Designing a minibinder against a Halobacteriales DUF7344 protein

The target is a DUF7344 domain-containing protein from Halobacteriales, and the sequence used here may be just one domain of it. The site is a mostly helical surface that brings together residues from near both ends of the chain, mixing hydrophobic and charged side chains.

Target sequence: MAALNTSRLTETFEVLVHPHRRYVLYHLACNSGATGTDALAAAIARWNVESGADRTTSIDTIRIALYHSHLPKLADAGFITVDRNSDAVELEDSDTLDSFLGDAASIDECAHLSLSAGADRN

Starting minibinder, 74 residues: SEEEEKEAEKEVLEAVEALIEKAKKLGKKKEWTPLERLAIYLLLKGMAREAAEEAGAEEAEEKGLKRIDEFMAQ

Modelled complex:
């Protein structure tokens, strides 16, 4: 009998639908080891400007959203760990995540999901 | 067994419908930006593939993907 967990799939979808949460995961996958919240916010802010996605969101707003919403959601889903003392964010090892994000990167025009963080398009 | 395969297919299609319902909660599809539309489409397809793999129902993958294409075209 198949062991399909629909709730896990729908919860994963909700976590991954936000582009900043996807960008965090791609950034961590390319930069092994811990990365600080400020570095993530700066990378996302640069990506928003370069891609033209959102010019109105400040780096401070991104940092706040990372701290209060995105990182907790990613951690609750089991995709990352956050050490508040060292401000270190690390990617958790997950076959499920690799499957979802790898398929997206290899199939679509995922320049905005790309770890090069440019306006690059496939 | 054939009964197990039909049950697995049913589970995959139900998961696809649940995923589509979550996508609808993001807002009206007509109001999605091109970037949002592309990201949602690709996530739905990737998760339908994962659902079929988890259920061991390879033939259900194609049906799930077709259902997602129909949703996106509506």
């Amino acid at each position: 009998m198949a062991a399909l967990n629909t709730s896990r799939l729908t919860e994963t979808f909700e976590v991954l639908v936000h582009p900043h949460r996807r960008y965090v995961l791609y950034h961590l996958a390319c930069n092994s080891g811990a990365t600080g919240t400020d570095a993530l916010a700066a990378a996302i802010a640069r990506w928003n400007v370069e891609s033209g996605a959102d010019r109105t969101t400040s780096i401070d707003t991104i940092r706040i959203a990372l701290y209060h919403s995105h990182l907790p959601k990613l951690a609750d889903a089991g995709f990352i760990t956050v050490d508040r003392n060292s401000d270190a964010v690390e990617l958790e090892d997950s076959d499920t995540l690799d499957s979802f994000l790898g398929d997206a990167a290899s199939i679509d025009e995922c320049a905005h999901l790309s770890l090069s963080a440019g306006a690059d398009r496939n | 067994s054939e009964e197990e395969e039909k049950e697995a297919e049913k589970e995959v299609l139900e998961a696809v419908e649940a995923l589509i319902e979550k996508a609808k909660k993001l807002g009206k599809k007509k109001e999605w930006t091109p970037l949002e539309r592309l990201a949602i489409y690709l996530l739905l397809k990737g998760m339908a593939r994962e659902a079929a793999e988890e259920a061991g129902a390879e033939e259900a993958e194609e049906k799930g993907l077709k259902r997602i294409d129909e949703f996106m075209a509506q």

All structures and effects on binding described here are computed, and none has been tested experimentally.

The starting binder meets the target with two helices. Its Leu19, Lys22, Ala23 and Leu26 in helix 1 and Leu43, Leu44 and Met47 in helix 2 gather around target Phe13. Helix 2 also reaches target Ile107 in one direction and Leu4 and Arg8 in the other. Each design below mutates the binder and is compared with the parent, meaning the best design up to that point.

Ala39→Met, in helix 2, is predicted to be damaging. The alanine only grazes target Arg22, and with methionine the binder cannot be placed reliably on the target, so there are no new contacts to explain the result. The starting design remains the parent.

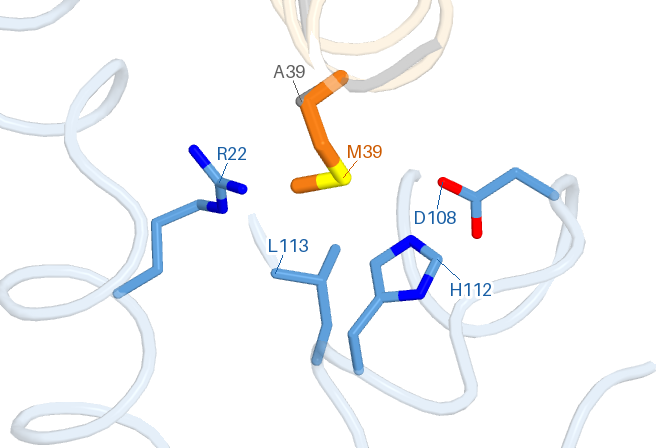
Ala39→Met laid onto the parent's pose, with the old side chain in gray, the new one in orange, and target Arg22, Asp108, His112 and Leu113 in blue. The close-ups each come from a single predicted structure, whose polar contacts are dashed; the text follows the consensus of the predictions, so the two can differ.

Leu38→Arg raises predicted affinity. This helix 2 leucine has no consistent contact with the target, while the arginine just brushes target Ile107; elsewhere, binder Met47 loses its contact with target Phe13. A positive charge may suit this acidic stretch of the target, but no salt bridge appears to support that inference. Arg38 is carried forward.

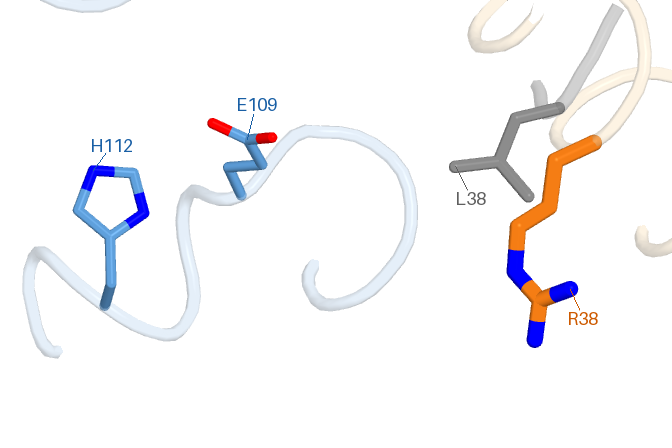
Leu38→Arg, shown with target Glu109 and His112.

With Leu44→Ile, predicted affinity is lower. Both isomers rest against target Phe13 from helix 2, and binder Met47 regains its contact with that ring, so the contacts offer no clear cause. Isoleucine branches closer to the backbone and may fit this helical position less comfortably. Leu44 stays.

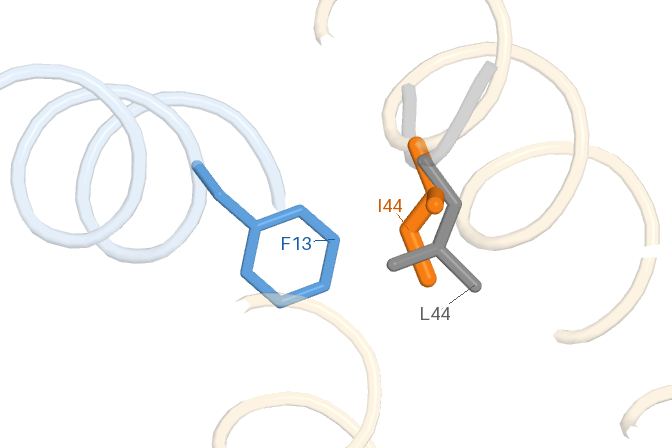
Leu44→Ile, shown with target Phe13.

Ala51→Arg is predicted to be severely damaging. The parent's alanine, farther along helix 2, sits against target Leu4, whereas the mutant yields no dependable model of the complex. A long, charged side chain probably cannot be accommodated where a methyl group meets a leucine. The mutation is dropped.

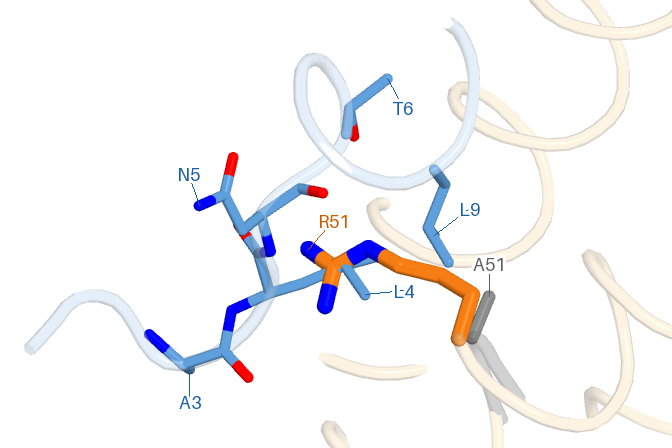
Ala51→Arg laid onto the parent's pose, with target Ala3, Leu4, Asn5, Thr6 and Leu9.

Lys22→Trp, in helix 1, gives much lower predicted affinity. The lysine lies along target Thr10 and Phe13 and forms a salt bridge with target Glu14. With tryptophan, the binder's placement becomes uncertain. Losing the charge pair and introducing a bulky, rigid ring could both contribute, and the parent keeps Lys22.

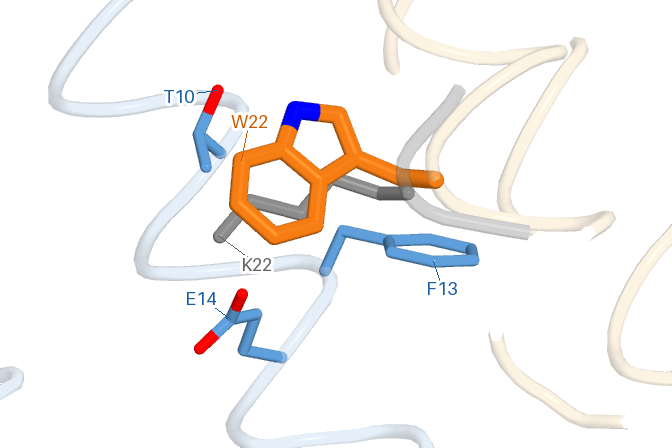
Lys22→Trp, shown with target Thr10, Phe13 and Glu14.

Leu35→Ile is predicted to be tolerated, with essentially no change. This helix 2 leucine touches target Ile107, while isoleucine makes no lasting contact, and binder Met47 picks up target Phe13 again. The leucine's contact seems to be worth little, or its loss is offset. The parent is unchanged.

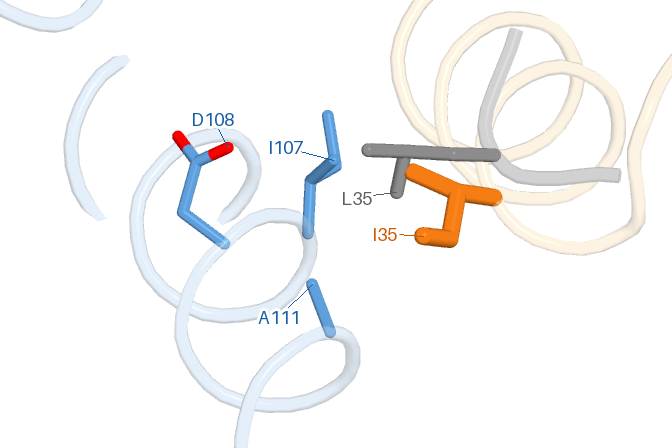
Leu35→Ile, shown with target Ile107, Asp108 and Ala111.

Leu35→Tyr is predicted to be advantageous. In place of leucine's contact with target Ile107, the tyrosine leans on target Pro19 and hydrogen bonds to target Arg22 and Asp108. Its hydroxyl can both donate and accept a hydrogen bond, which plausibly lets it engage charged groups that neither leucine nor isoleucine can satisfy. Tyr35 joins Arg38 in the parent.

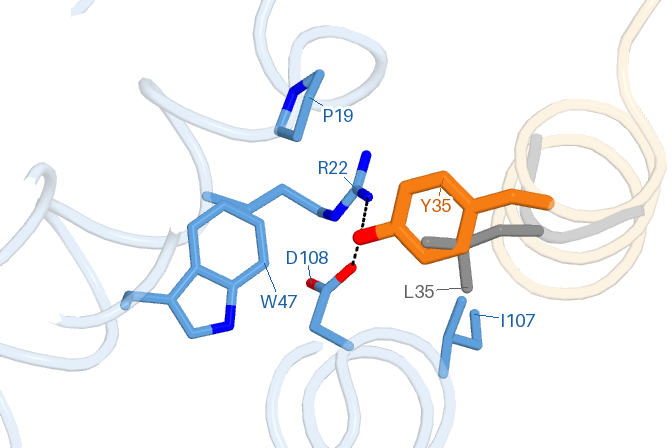
Leu35→Tyr, shown with target Pro19, Arg22, Trp47, Ile107 and Asp108.

Ala23→Pro lowers predicted affinity sharply. The alanine lies against target Phe13, and the proline design has no convincing bound arrangement. Proline lacks the backbone NH needed for helical hydrogen bonding, so it likely distorts helix 1 just where that helix meets the ring. Ala23 is retained.

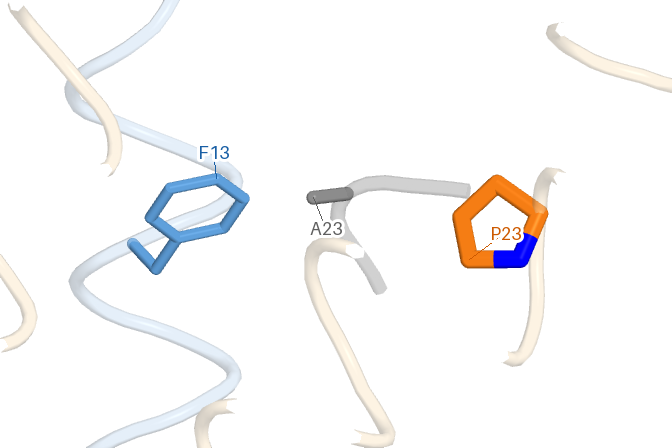
Ala23→Pro laid onto the parent's pose, with target Phe13.

Glu11→Ala leaves predicted affinity about where it was. The glutamate, early in helix 1, only skims target Leu4, and alanine settles against that residue more fully. The closer contact brings no evident benefit, suggesting a peripheral position, and the mutation is not carried forward.

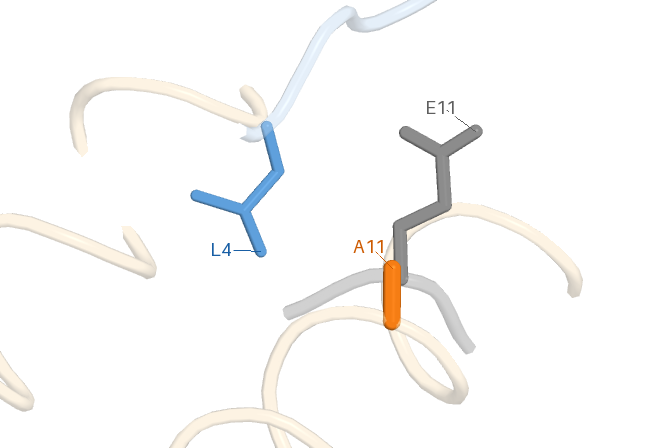
Glu11→Ala, shown with target Leu4.

For Leu43→His, predicted affinity is far lower. This helix 2 leucine nestles among target Phe13, Leu16 and Val17, and with histidine the complex is no longer modeled with confidence. The likely problem is a polar ring in a hydrophobic patch, where its nitrogens would give up water without finding good partners. Leu43 stays.

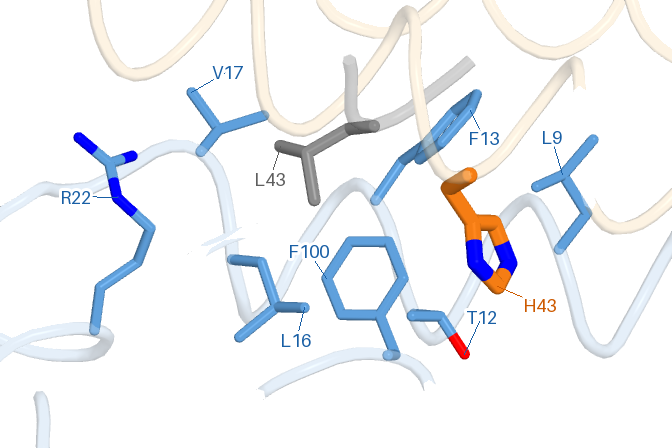
Leu43→His, shown with target Leu9, Thr12, Phe13, Leu16, Val17, Arg22 and Phe100.

Ala51→Asp is predicted to be strongly damaging. Alanine's contact with target Leu4 gives way to a complex too uncertain to interpret. Since arginine has the same effect, the sign of the charge is probably not the issue: either charge, along with the extra size, appears to suit this nonpolar spot poorly. The parent keeps alanine.

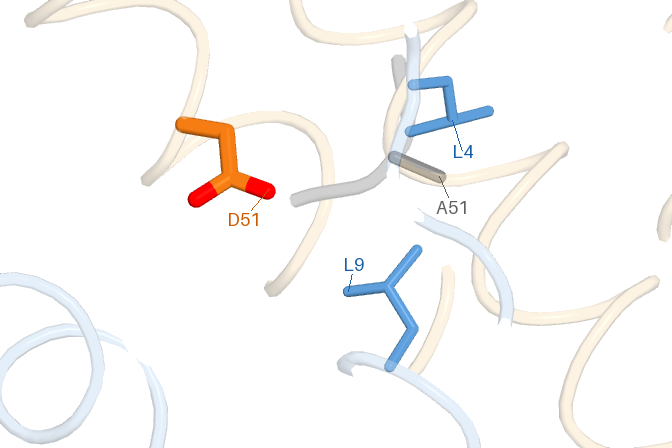
Ala51→Asp laid onto the parent's pose, with target Leu4 and Leu9.

Ala39→Met, now made in the parent carrying Leu35→Tyr + Leu38→Arg, gives higher predicted affinity. Where alanine hardly reaches target Arg22 and Ile107, methionine packs against both and against target Ala104. Binder Arg38 also settles onto target Ile107 and binder Leu42 gains target Asp103 and Ala104, although binder Glu50 loses target Phe100. Met39 is carried forward.

The same mutation is predicted to be damaging in the starting design, so its value depends on its neighbors. Tyr35 and Arg38 may hold this part of helix 2 where methionine can fit, though the comparison cannot say which of them matters.

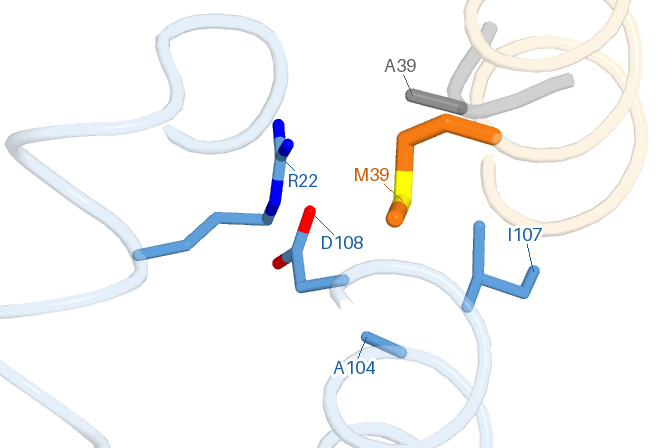
Ala39→Met, shown with target Arg22, Ala104, Ile107 and Asp108.

Met47→Gly is predicted to be tolerated, with no clear gain or loss. The methionine contacts target Leu9 and Thr12, while glycine makes only glancing contact with target Leu9 and Phe100. Meanwhile, binder Glu50 gains packing against target Ser99 and Phe100 and a hydrogen bond to that serine, which may compensate for the missing side chain. The parent retains Met47.

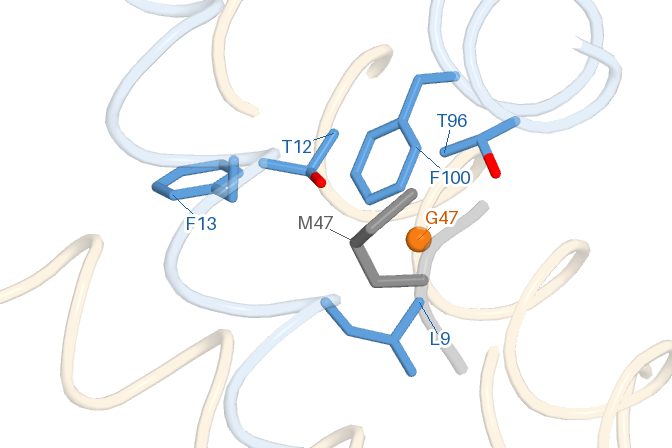
Met47→Gly, shown with target Leu9, Thr12, Phe13, Thr96 and Phe100.

With Glu50→Lys, predicted affinity is about the same. This helix 2 glutamate forms a salt bridge with target Arg8, touches target Leu9 and Thr96, and hydrogen bonds to the threonine. Lysine keeps only the Leu9 contact. The polar interactions apparently add little net benefit, perhaps because water competes for them. Glu50 remains.

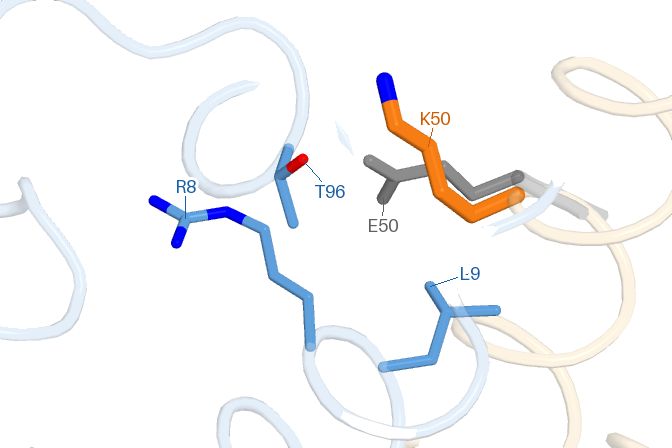
Glu50→Lys, shown with target Arg8, Leu9 and Thr96.

Tyr35→Leu, a return to the starting residue, is predicted to be very damaging. In this parent, tyrosine hydrogen bonds to target Arg22 and Asp108 and lies against target Ile107 and Asp108; leucine retains only Ile107. The binder also shifts on the target. Its Leu19 moves from target Thr10 and Phe13 to Leu4 and Thr6, and target Thr6 trades binder Ala15 for Lys22. Such distant changes suggest that the tyrosine helps set the position of the whole binder, and it is kept.

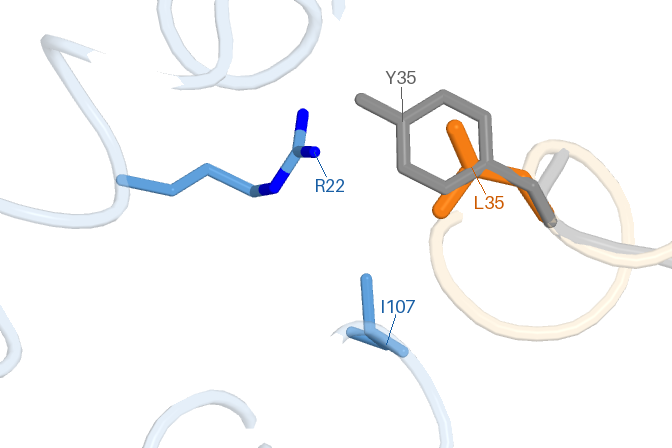
Tyr35→Leu, with the parent laid onto the new pose and target Arg22 and Ile107 drawn.

Arg38→Leu, also a reversion, lowers predicted affinity. Either side chain rests on target Ile107, so the contacts do not account for the difference. The result agrees with the earlier comparison at this position and would fit a general attraction between arginine and the nearby acidic surface. Arg38 stays.

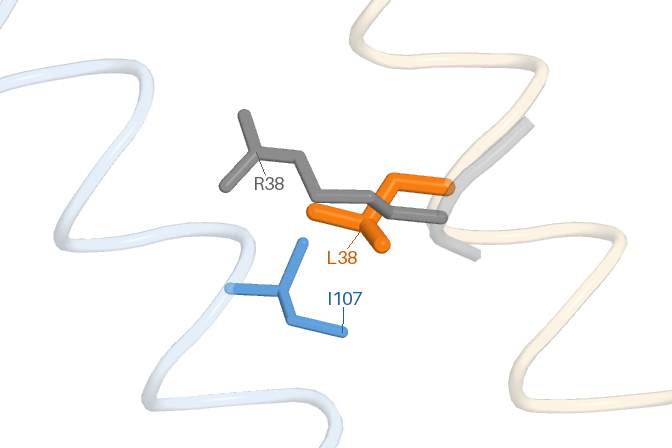
Arg38→Leu, shown with target Ile107.

Met39→Lys brings a large drop in predicted affinity. Lysine keeps the contact with target Ile107 and adds a salt bridge to target Asp108, but gives up methionine's packing against target Arg22 and Ala104. Binder Arg38 loses target Ile107 and binder Leu42 loses target Asp103 and Ala104, while binder Met47 regains target Phe13. The new charge pair seems a poor exchange for snug nonpolar packing, and Met39 is retained.

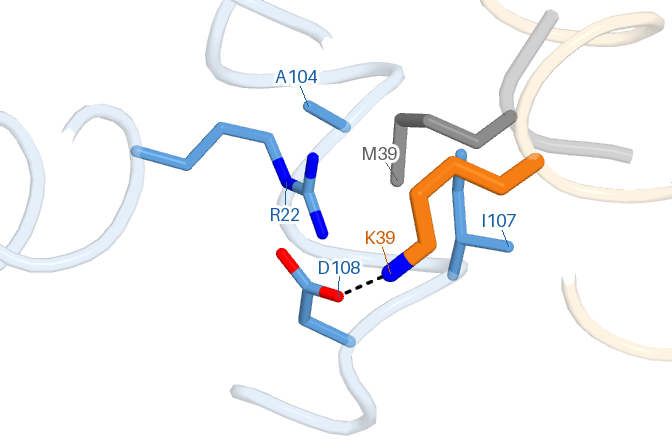
Met39→Lys, shown with target Arg22, Ala104, Ile107 and Asp108.

Ala23→Met is predicted to be damaging. Both residues contact target Phe13, but the surroundings rearrange: binder Leu26 swaps target Val17 for Glu14, and binder Ile40 loses the Phe13 ring as binder Met47 gains it. Methionine is comfortable in helices, so crowding around the ring is a likelier cause than the backbone distortion suspected for proline. Ala23 stays.

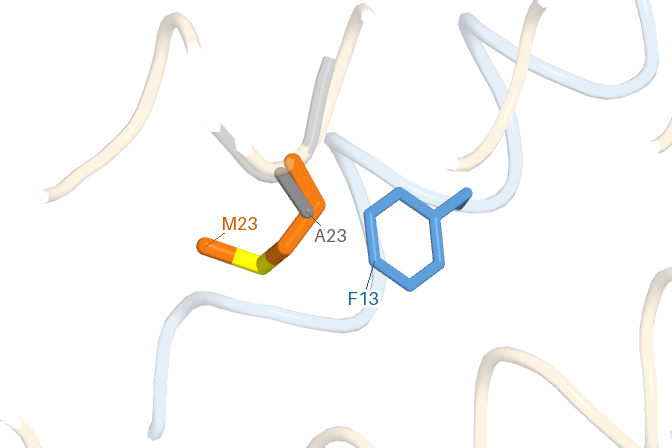
Ala23→Met, shown with target Phe13.

With Ala51→His, predicted affinity is lower. Histidine keeps alanine's contact with target Leu4 and adds target Leu9, while binder Leu19 gains target Leu9 and binder Met47 gains target Phe13. Against that, binder Ala15 loses target Thr6, and binder Glu50 loses target Leu9 and its salt bridge to Arg8. Because Glu50→Lys gives up that bridge without a predicted penalty, excess bulk or polarity is the better inference, and it fits arginine and aspartate too. The mutation is dropped.

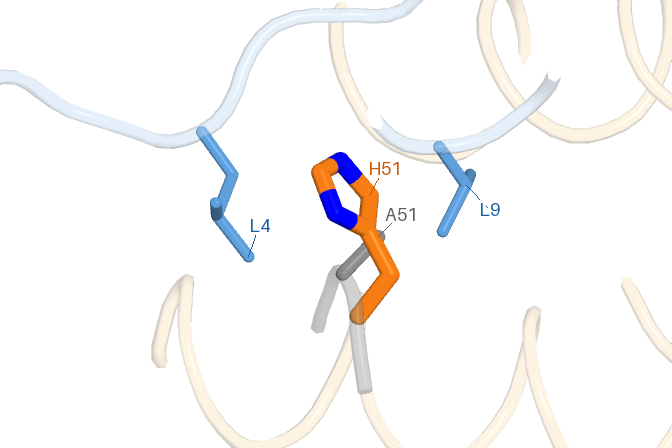
Ala51→His, shown with target Leu4 and Leu9.

The best design overall is Leu35→Tyr + Leu38→Arg + Ala39→Met, with all its mutations clustered in one stretch of helix 2. Its predicted affinity is far higher than that of the starting design, and its interface is modeled with confidence.

Final sequence: SEEEEKEAEKEVLEAVEALIEKAKKLGKKKEWTPYERRMIYLLLKGMAREAAEEAGAEEAEEKGLKRIDEFMAQ

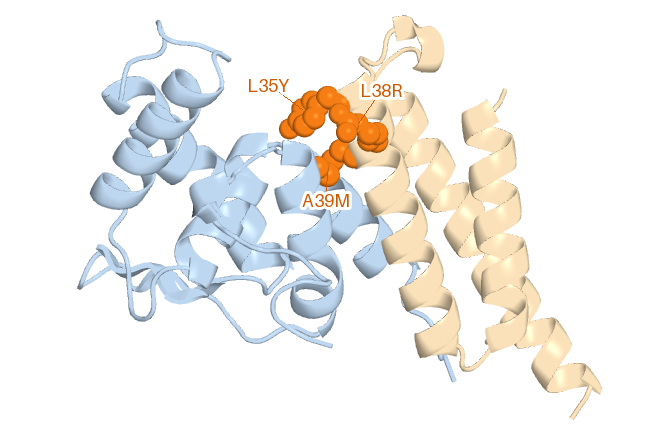
The whole final complex, with the target in pale blue, the binder in pale orange, and the side chains that differ from the start as orange spheres.

The predictions favor a binder that wraps target Phe13 in closely fitting nonpolar side chains. Binder Leu19, Ala23, Leu26, Ile40, Leu43 and Leu44 form this cluster, with leucine preferred over histidine at 43 and over isoleucine at 44. At its edge, binder Lys22 supplies both an aliphatic stem for packing and a charge to pair with target Glu14. Binder positions 23 and 51 fare best as small alanines.

They also favor a second anchor around target Arg22, Ala104, Ile107 and Asp108. Here the binder does best with a hydrogen-bonding tyrosine at 35, arginine at 38 and, once those are present, a flexible nonpolar methionine at 39 beside Leu42. Binder positions 11, 47 and 50 look more permissive, though each is sampled with just one substitution.

The changes to avoid in the binder, according to the predictions, are proline or added bulk at 23, charged or large residues at 51, a polar ring at 43, tryptophan at 22, lysine at 39, and a return to leucine at 35 or 38. An added contact or salt bridge is not enough to raise predicted affinity on this surface when the packing around it suffers.